# Recognition of a nitrite reductase small subunit by a nanobody

A phenylalanine near the C terminus of the target offers a binder an aromatic ring to enclose. The target is the small subunit of NAD(P)H nitrite reductase from Gammaproteobacteria, and the rest of the site mixes strands with loops, and nonpolar side chains with charged ones. All structures and binding effects described here are computed predictions, not experimental measurements.

Target sequence: MQRVCELSDLAPNSGVCALINNVQVAIFQLVDSKSQTSVYALSNWDPIGKANVMYRGLIGSISDEPVICSPLYKQHYSLVTGRCFESEEMHLSVYRCVVENQHVFVGLADAATFAA

Starting nanobody: EVQLVESGGGLVQAGGSLRLFCAASGFAFSEYLMAWLRQAPGKRREWVAYIFPSGSARYADSVRDRFTISRDNAKNTVSLQMNSLKPEDTAIYFCAAREPTPYVNSRSSSGETHWGQGTQVTVSS

Predicted complex (target, then binder):
């Protein structure tokens, strides 16, 4: 696990990009209607768009599953599993992401657990 | 301590059926996404099916209409009914669990995926 940033560096319902051991990671903060905050870390590489752009995507929900919509071709990836809703072969690696004492930590060891 | 224990694997002829079970303990099962994955010899682990706390289920195209994932929150079990089995379904099948919403400051929300040890399914032609 590596310290990446402060929780306050993340805007609500938006993403940032971080470079961790030469891997670009998109980190998202979601705030629900009860002001509860959750954090997700996924690969910034969009395998359909072939570019490191996922942090700029639009956050949404499909059937109560939180998703990120690619800014290039608008396909949807699950923030929970990394799977692509439109193309089963495509996925994002999903990384461990936790907050401890207002610091955001990311671990690359558990990449792609449900989508790979 | 979190435990996932698979059972129900075995040898079956093509066209046959098996039902896999996964017994879970050590976590709030009803709040977790549960999944089945499989790994064939020499291949990467691949997604088979998953089921959300709401009961919403999704399937890989290769198993759609043949496999059914279900959960029993009273027994802390998830199962996979596998019908019309093919030799290409031969693999080690793994049960997995993950929190779908990793809230900040939750001591139970580590962002970690929990895995079972796997159960072998072999489909003979």
């Amino acid at each position: 696990m590596q310290r990446v940033c402060e929780l306050s560096d993340l805007a609500p319902n938006s993403g940032v990009c971080a470079l961790i051991n030469n891997v670009q990671v998109a980190i998202f903060q979601l705030v629900d209607s009860k002001s509860q905050t959750s954090v997700y870390a996924l690969s910034n590489w969009d395998p359909i768009g072939k570019a490191n752009v996922m942090y700029r995507g639009l956050i949404g929900s499909i059937s109560d599953e939180p998703v990120i919509c690619s800014p290039l071709y608008k396909q949807h990836y699950s923030l929970v599993t990394g799977r692509c809703f439109e193309s089963e072969e495509m996925h994002l690696s999903v990384y461990r992401c936790v907050v401890e004492n207002q610091h955001v930590f990311v671990g690359l060891a558990d990449a792609a657990t449900f989508a790979a | 301590e979190v435990q996932l224990v698979e059972s129900g694997g075995g040898l079956v002829q093509a066209g046959g059926s098996l039902r896999l079970f996964c017994a879970a303990s050590g976590f709030a099962f009803s709040e977790y996404l549960m999944a089945w994955l499989r790994q064939a010899p020499g291949k990467r682990r691949e997604w088979v099916a998953y089921i959300f706390p709401s009961g919403s289920a999704r399937y890989a195209d290769s198993v759609r209409d043949r496999f059914t994932i279900s959960r029993d929150n009273a027994k802390n079990t998830v199962s996979l009914q596998m019908n019309s089995l093919k030799p290409e379904d031969t693999a080690i099948y793994f049960c997995a669990a993950r929190e779908p919403t990793p809230y900040v400051n939750s001591r139970s929300s580590s962002g970690e995926t929990h895995w079972g040890q796997g159960t072998q399914v072999t489909v003979s032609s």

Numbering runs sequentially along each chain and follows no antibody scheme. At the start, the nanobody's L33, A35, L37, A96, R98 and T113 surround that phenylalanine, F114. CDR2 faces target E65 and R83, while CDR3 runs beside the target strand from Q36 to Y40. Each mutant is made from, and compared with, the best design so far, called the template. All substitutions are in the nanobody.

## 1. L33N and S110G

The L33N/S110G mutant should bind the target less avidly than the template. In the template, L33 of CDR1 rests against target F114, and S110 of CDR3 grazes target R96 and V98. The mutant cannot be placed reliably, so its contacts are unknown. A polar amide may suit the ring poorly, or glycine may loosen the loop.

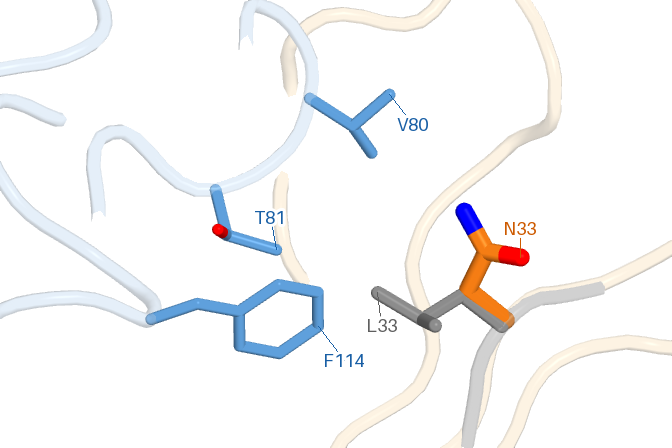
L33N overlaid on the template's pose near target V80, T81 and F114, with the old side chain gray, the new one orange and target residues blue. The close-ups each come from a single predicted structure, whose polar contacts are dashed; the text follows the consensus of the predictions, so the two can differ.

## 2. F52L and S110T

Scoring F52L with S110T suggests far better binding, and this mutant becomes the template. In CDR2, L52 keeps the phenylalanine's contact with target E65 and also reaches D64. Position 110, formerly marginal, now forms a backbone-to-backbone hydrogen bond with target C97. Nanobody S54 gains a hydrogen bond to target D64 and nanobody R98 meets target V80, although nanobody Y50 loses its bond to target R83. Both loops seem to settle more closely, but the substitutions' shares cannot be separated.

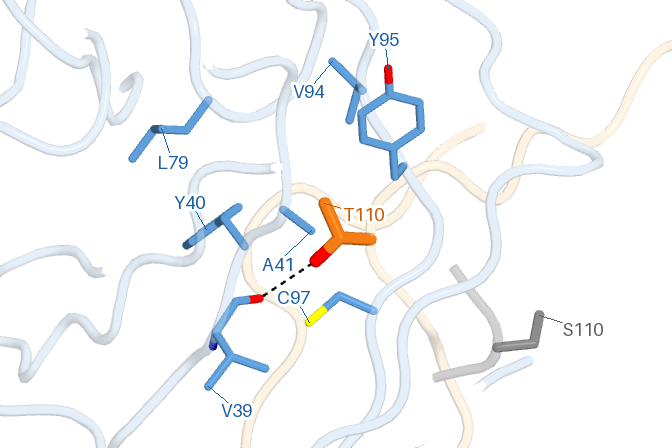
S110T, with the old binder overlaid on the new pose, near target V39, Y40, V94, Y95 and C97.

## 3. S54V and N105F

Our model suggests that S54V with N105F hinders recognition. Valine at CDR2 position 54 still touches target D64 but lacks the hydroxyl that bonded to it, a plausible cost. In CDR3, position 105 only trades a glancing contact with target V99 for others with L7 and Q102.

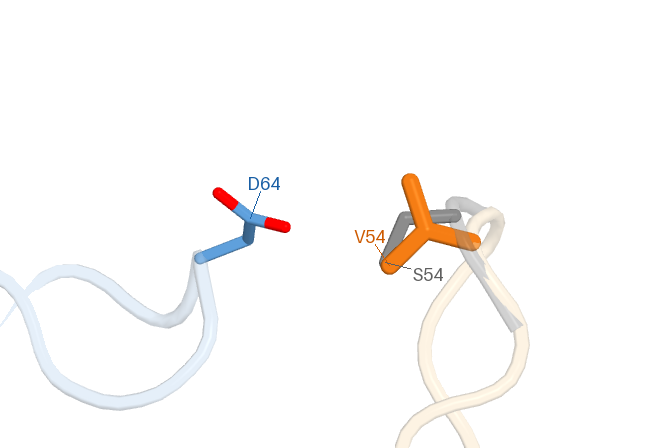
S54V beside target D64.

## 4. P102A and V104I

The P102A/V104I mutant should bind about as well as the template, which is retained. In CDR3, alanine gives up proline's packing against target Y40. Isoleucine preserves valine's backbone bond to target T37 and its contact with V99, and adds L7. Nanobody Y50 and T101 gain hydrogen bonds to target R83 and Y40 respectively, so gains may offset the loss.

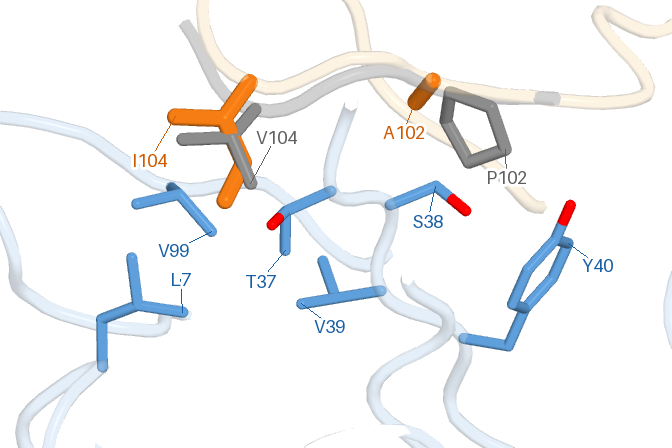
V104I and P102A among target L7, T37, S38, V39, Y40 and V99.

## 5. L33F and R58L

Scoring L33F with R58L suggests far poorer binding, and no dependable complex emerges. In the template, R58 of CDR2 forms a salt bridge with target E65, bonds to the backbone of target I62 and lies against F85. Leucine can supply neither polar interaction. A ring at nanobody position 33 might also crowd target F114.

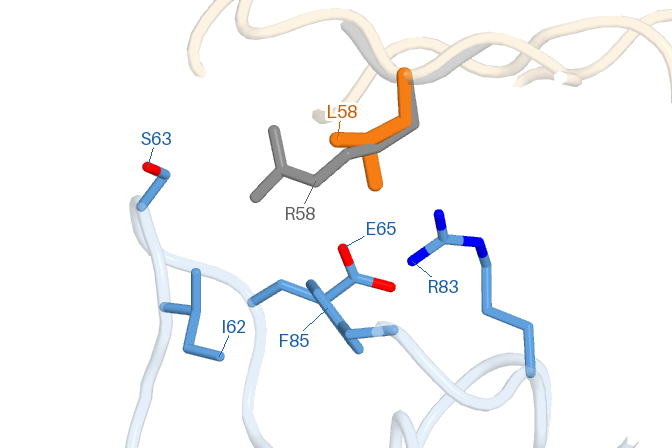
R58L overlaid on the template's pose near target I62, S63, E65, R83 and F85.

## 6. R98L and P102G

Our model suggests that R98L with P102G leaves recognition essentially unchanged, so the template stays. In CDR3, leucine loses arginine's bond to the backbone of target V80 yet still contacts V80 and F114, hinting that nonpolar packing does much of the work here. Glycine exchanges proline's contact with target Y40 for backbone bonds to V39 and C97. Nanobody Y103 shifts from target D32 and Q36 to S38.

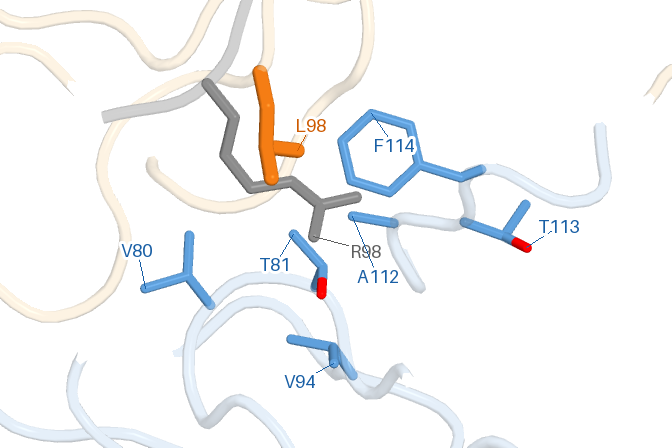
R98L near target V80, T81, V94 and F114.

## 7. L52Y and V104I

The L52Y/V104I mutant should bind far less avidly than the template, and its placement is uncertain. The template's L52 sits against target D64 and E65, and its V104 against target T37 and V99. Since V104I appears tolerated in mutant 4, suspicion falls on tyrosine, which may be too bulky for the space leucine fills.

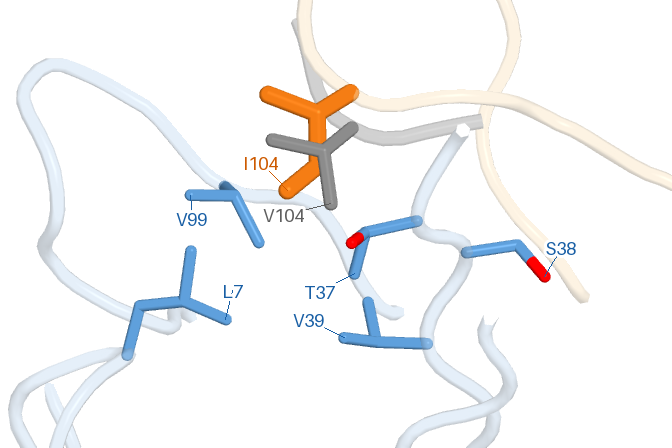
V104I near target L7, T37, S38, V39 and V99.

## 8. A35S and Y50L

Scoring A35S with Y50L suggests poorer binding. Serine in CDR1 lacks alanine's steady contact with target F114. Leucine in CDR2 still meets target T81 but loses tyrosine's hydrogen bond to E65 and its packing against E65 and F114. The nanobody shifts, parting its L33 from target F114 and breaking its bonds to target D64 and E88. New contacts with target R83 and Y40 apparently do not compensate.

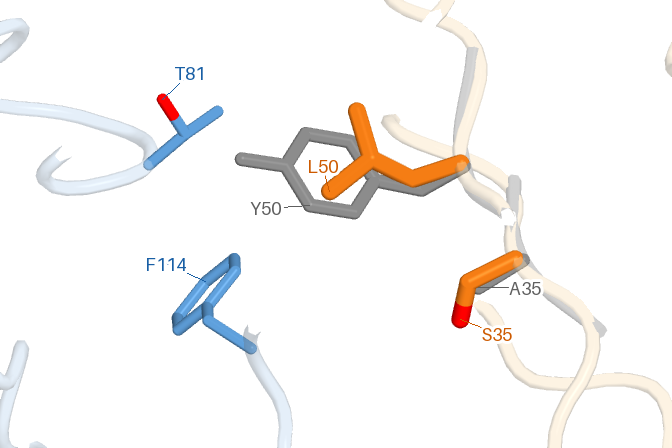
Y50L and A35S, with the old binder overlaid on the new pose, near target T81 and F114.

## 9. S56K and P102N

Our model suggests that S56K with P102N hinders recognition. Lysine in CDR2 leans on target S63, which serine only brushes. Asparagine loses proline's packing against target Y40 but bonds to the backbone of V39 and C97. These mostly richer contacts do not explain the decline.

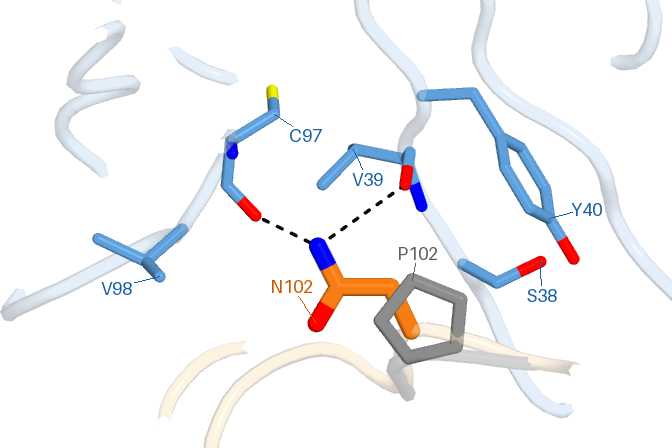
P102N near target S38, V39, Y40, C97 and V98.

## 10. Y50K and S109G

The Y50K/S109G mutant should bind far less avidly than the template, and it yields no trustworthy pose. Lysine could in principle pair with target E65, but it lacks the ring that Y50 lays against target E65, T81 and F114. S109 of CDR3 scarcely meets target R96 and V98, though glycine there could alter the loop.

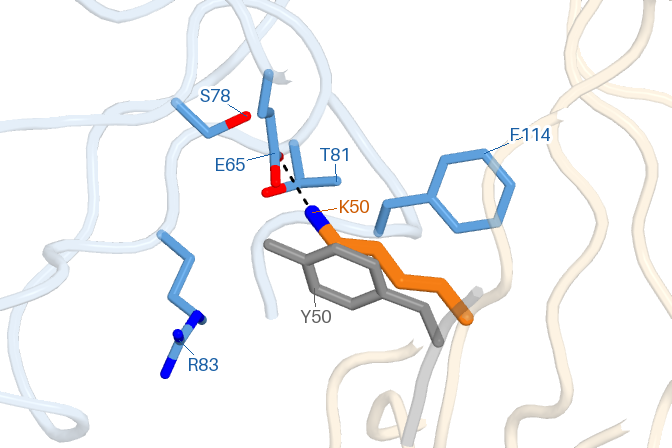
Y50K near target E65, S78, T81, R83 and F114.

## 11. Y50E and Y103G

Scoring Y50E with Y103G suggests far poorer binding, with no reliable placement. Glutamate would put a negative charge where tyrosine bonds to target E65. Glycine removes the CDR3 side chain that bonds to target D32 and rests on Q36. Either change could be responsible.

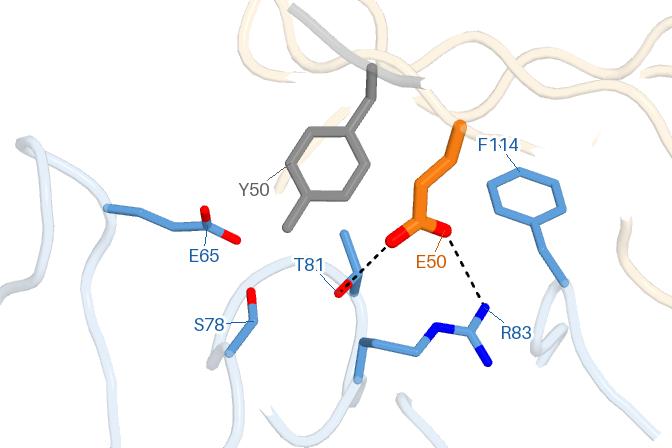
Y50E near target E65, S78, T81, R83 and F114.

## 12. P102I and V104F

Our model suggests that P102I with V104F hinders recognition. Isoleucine leaves target Y40 and merely skims the strand. Phenylalanine makes no steady contact, forfeiting valine's backbone bond to target T37 and its packing against V99. Nanobody P100 also loses its hold on target Y40 and V80, as though added bulk lifts CDR3 away.

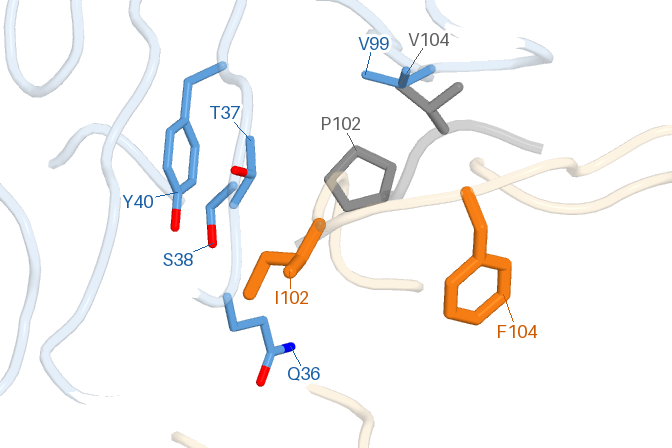
V104F and P102I, with the old binder overlaid on the new pose, near target Q36, T37, S38, Y40 and V99.

## 13. P100A and T113V

The P100A/T113V mutant should bind more avidly than the template, and replaces it. In CDR3, valine packs against target F114, which threonine hardly reaches in the outgoing template. Exchanging a hydroxyl for a methyl plausibly suits the ring. Alanine loses proline's backbone bond to target Y40 and most of its contact with V80, but nanobody P102 gains a backbone bond to target V39, perhaps because the loop relaxes.

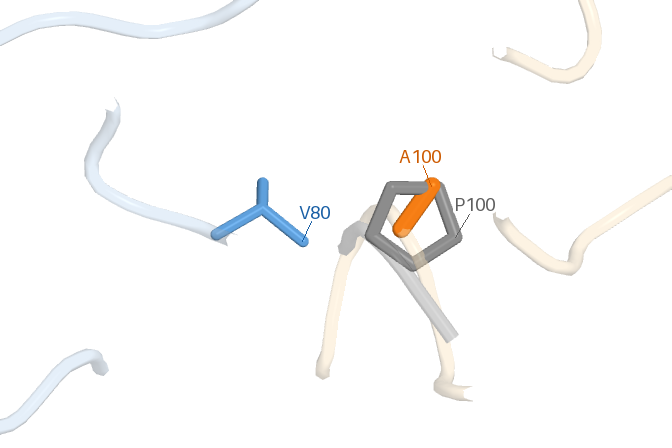
P100A beside target V80.

## 14. T101N and Y103R

Scoring T101N with Y103R suggests better binding, and both CDR3 substitutions join the template. Asparagine forms a hydrogen bond with target Y40, which threonine only grazes. Arginine replaces tyrosine's hydrogen bond to target D32 with a salt bridge, keeps the contact with Q36 and adds a bond to S38. Both seem well matched to this polar surface, and neither is tested alone.

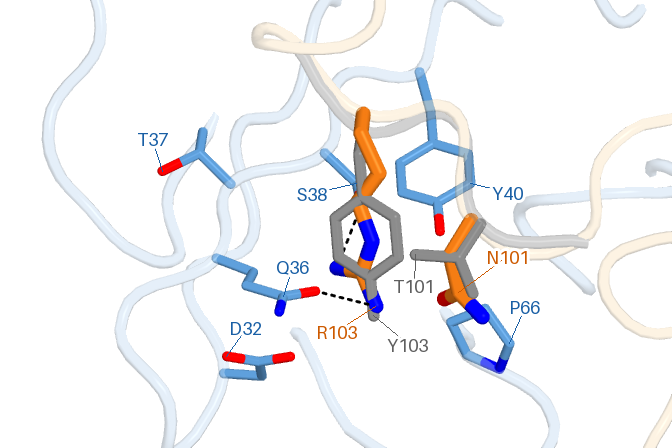
Y103R and T101N near target D32, Q36, S38 and Y40.

## 15. S54G and P102I

Our model suggests that S54G with P102I greatly hinders recognition. Glycine abandons serine's hydrogen bond and packing with target D64. Isoleucine keeps the backbone bond to target V39 but lies against V39 and V98 instead of Y40. Nanobody R98 also loses contact with target V94 and Y95. The missing hydroxyl and the added bulk echo mutants 3 and 12, so both may contribute.

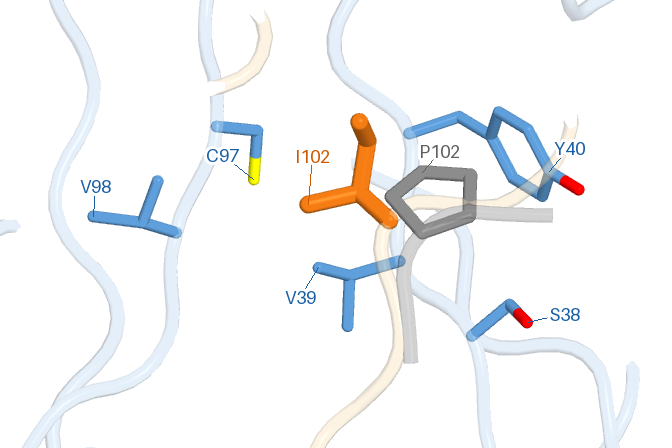
P102I near target S38, V39, Y40, C97 and V98.

## 16. V104I and E112H

The V104I/E112H mutant should bind much as the template does, and is not carried forward. Isoleucine reproduces valine's contacts with target T37, V39 and V99. Histidine in CDR3 keeps glutamate's packing against target R96 and adds a hydrogen bond, while nanobody R98 trades target F114 for V80.

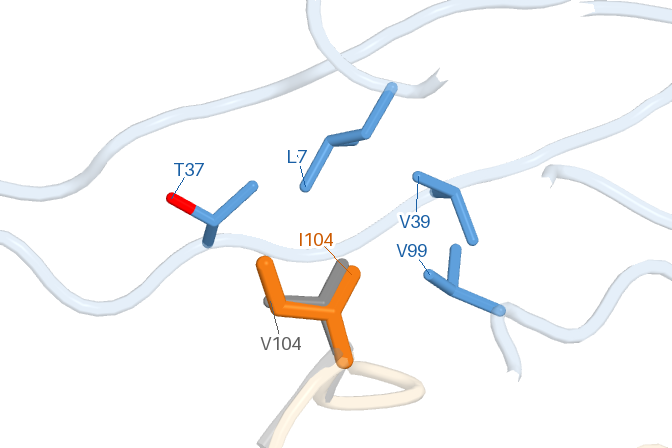
V104I near target L7, T37, V39 and V99.

## What the target wants from a binder

The best design is mutant 14, which carries F52L, P100A, T101N, Y103R, S110T and T113V. Its interface is modelled with confidence, and it is predicted to bind far better than the starting nanobody.

Final sequence: EVQLVESGGGLVQAGGSLRLFCAASGFAFSEYLMAWLRQAPGKRREWVAYILPSGSARYADSVRDRFTISRDNAKNTVSLQMNSLKPEDTAIYFCAAREANPRVNSRSSTGEVHWGQGTQVTVSS

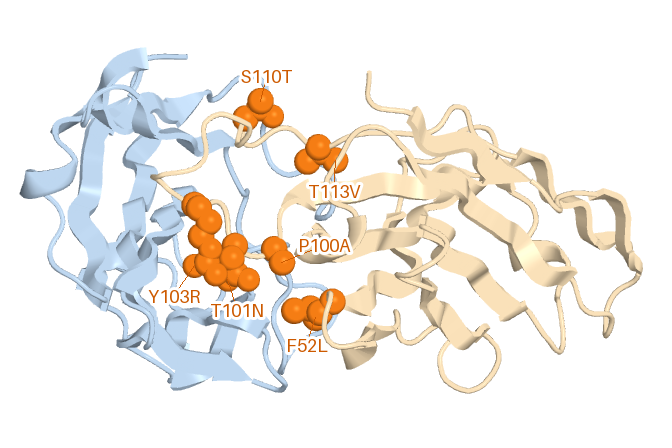
The final complex, with the target pale blue, the nanobody pale orange and side chains that differ from the start as orange spheres.

The predictions favor a nonpolar enclosure for target F114, built from nanobody L33, A35, L37, A96 and V113, with arginine or possibly leucine at 98. In CDR2 they favor tyrosine at 50 and leucine at 52 against target E65, serine at 54 bonding to target D64, and arginine at 58. In CDR3 they favor backbone pairing with target T37 and V39, asparagine at 101 for target Y40, and arginine at 103 for target D32. Proline or a small residue fits nanobody position 102, valine or isoleucine fits 104, and threonine fits 110.

The predictions disfavor mutants that replace the nanobody's L33, Y50 or R58, put serine at 35, remove the hydroxyl at 54, or introduce tyrosine at 52, isoleucine or asparagine at 102, or phenylalanine at 104. Because the substitutions come in pairs, each preference at a single position remains an inference.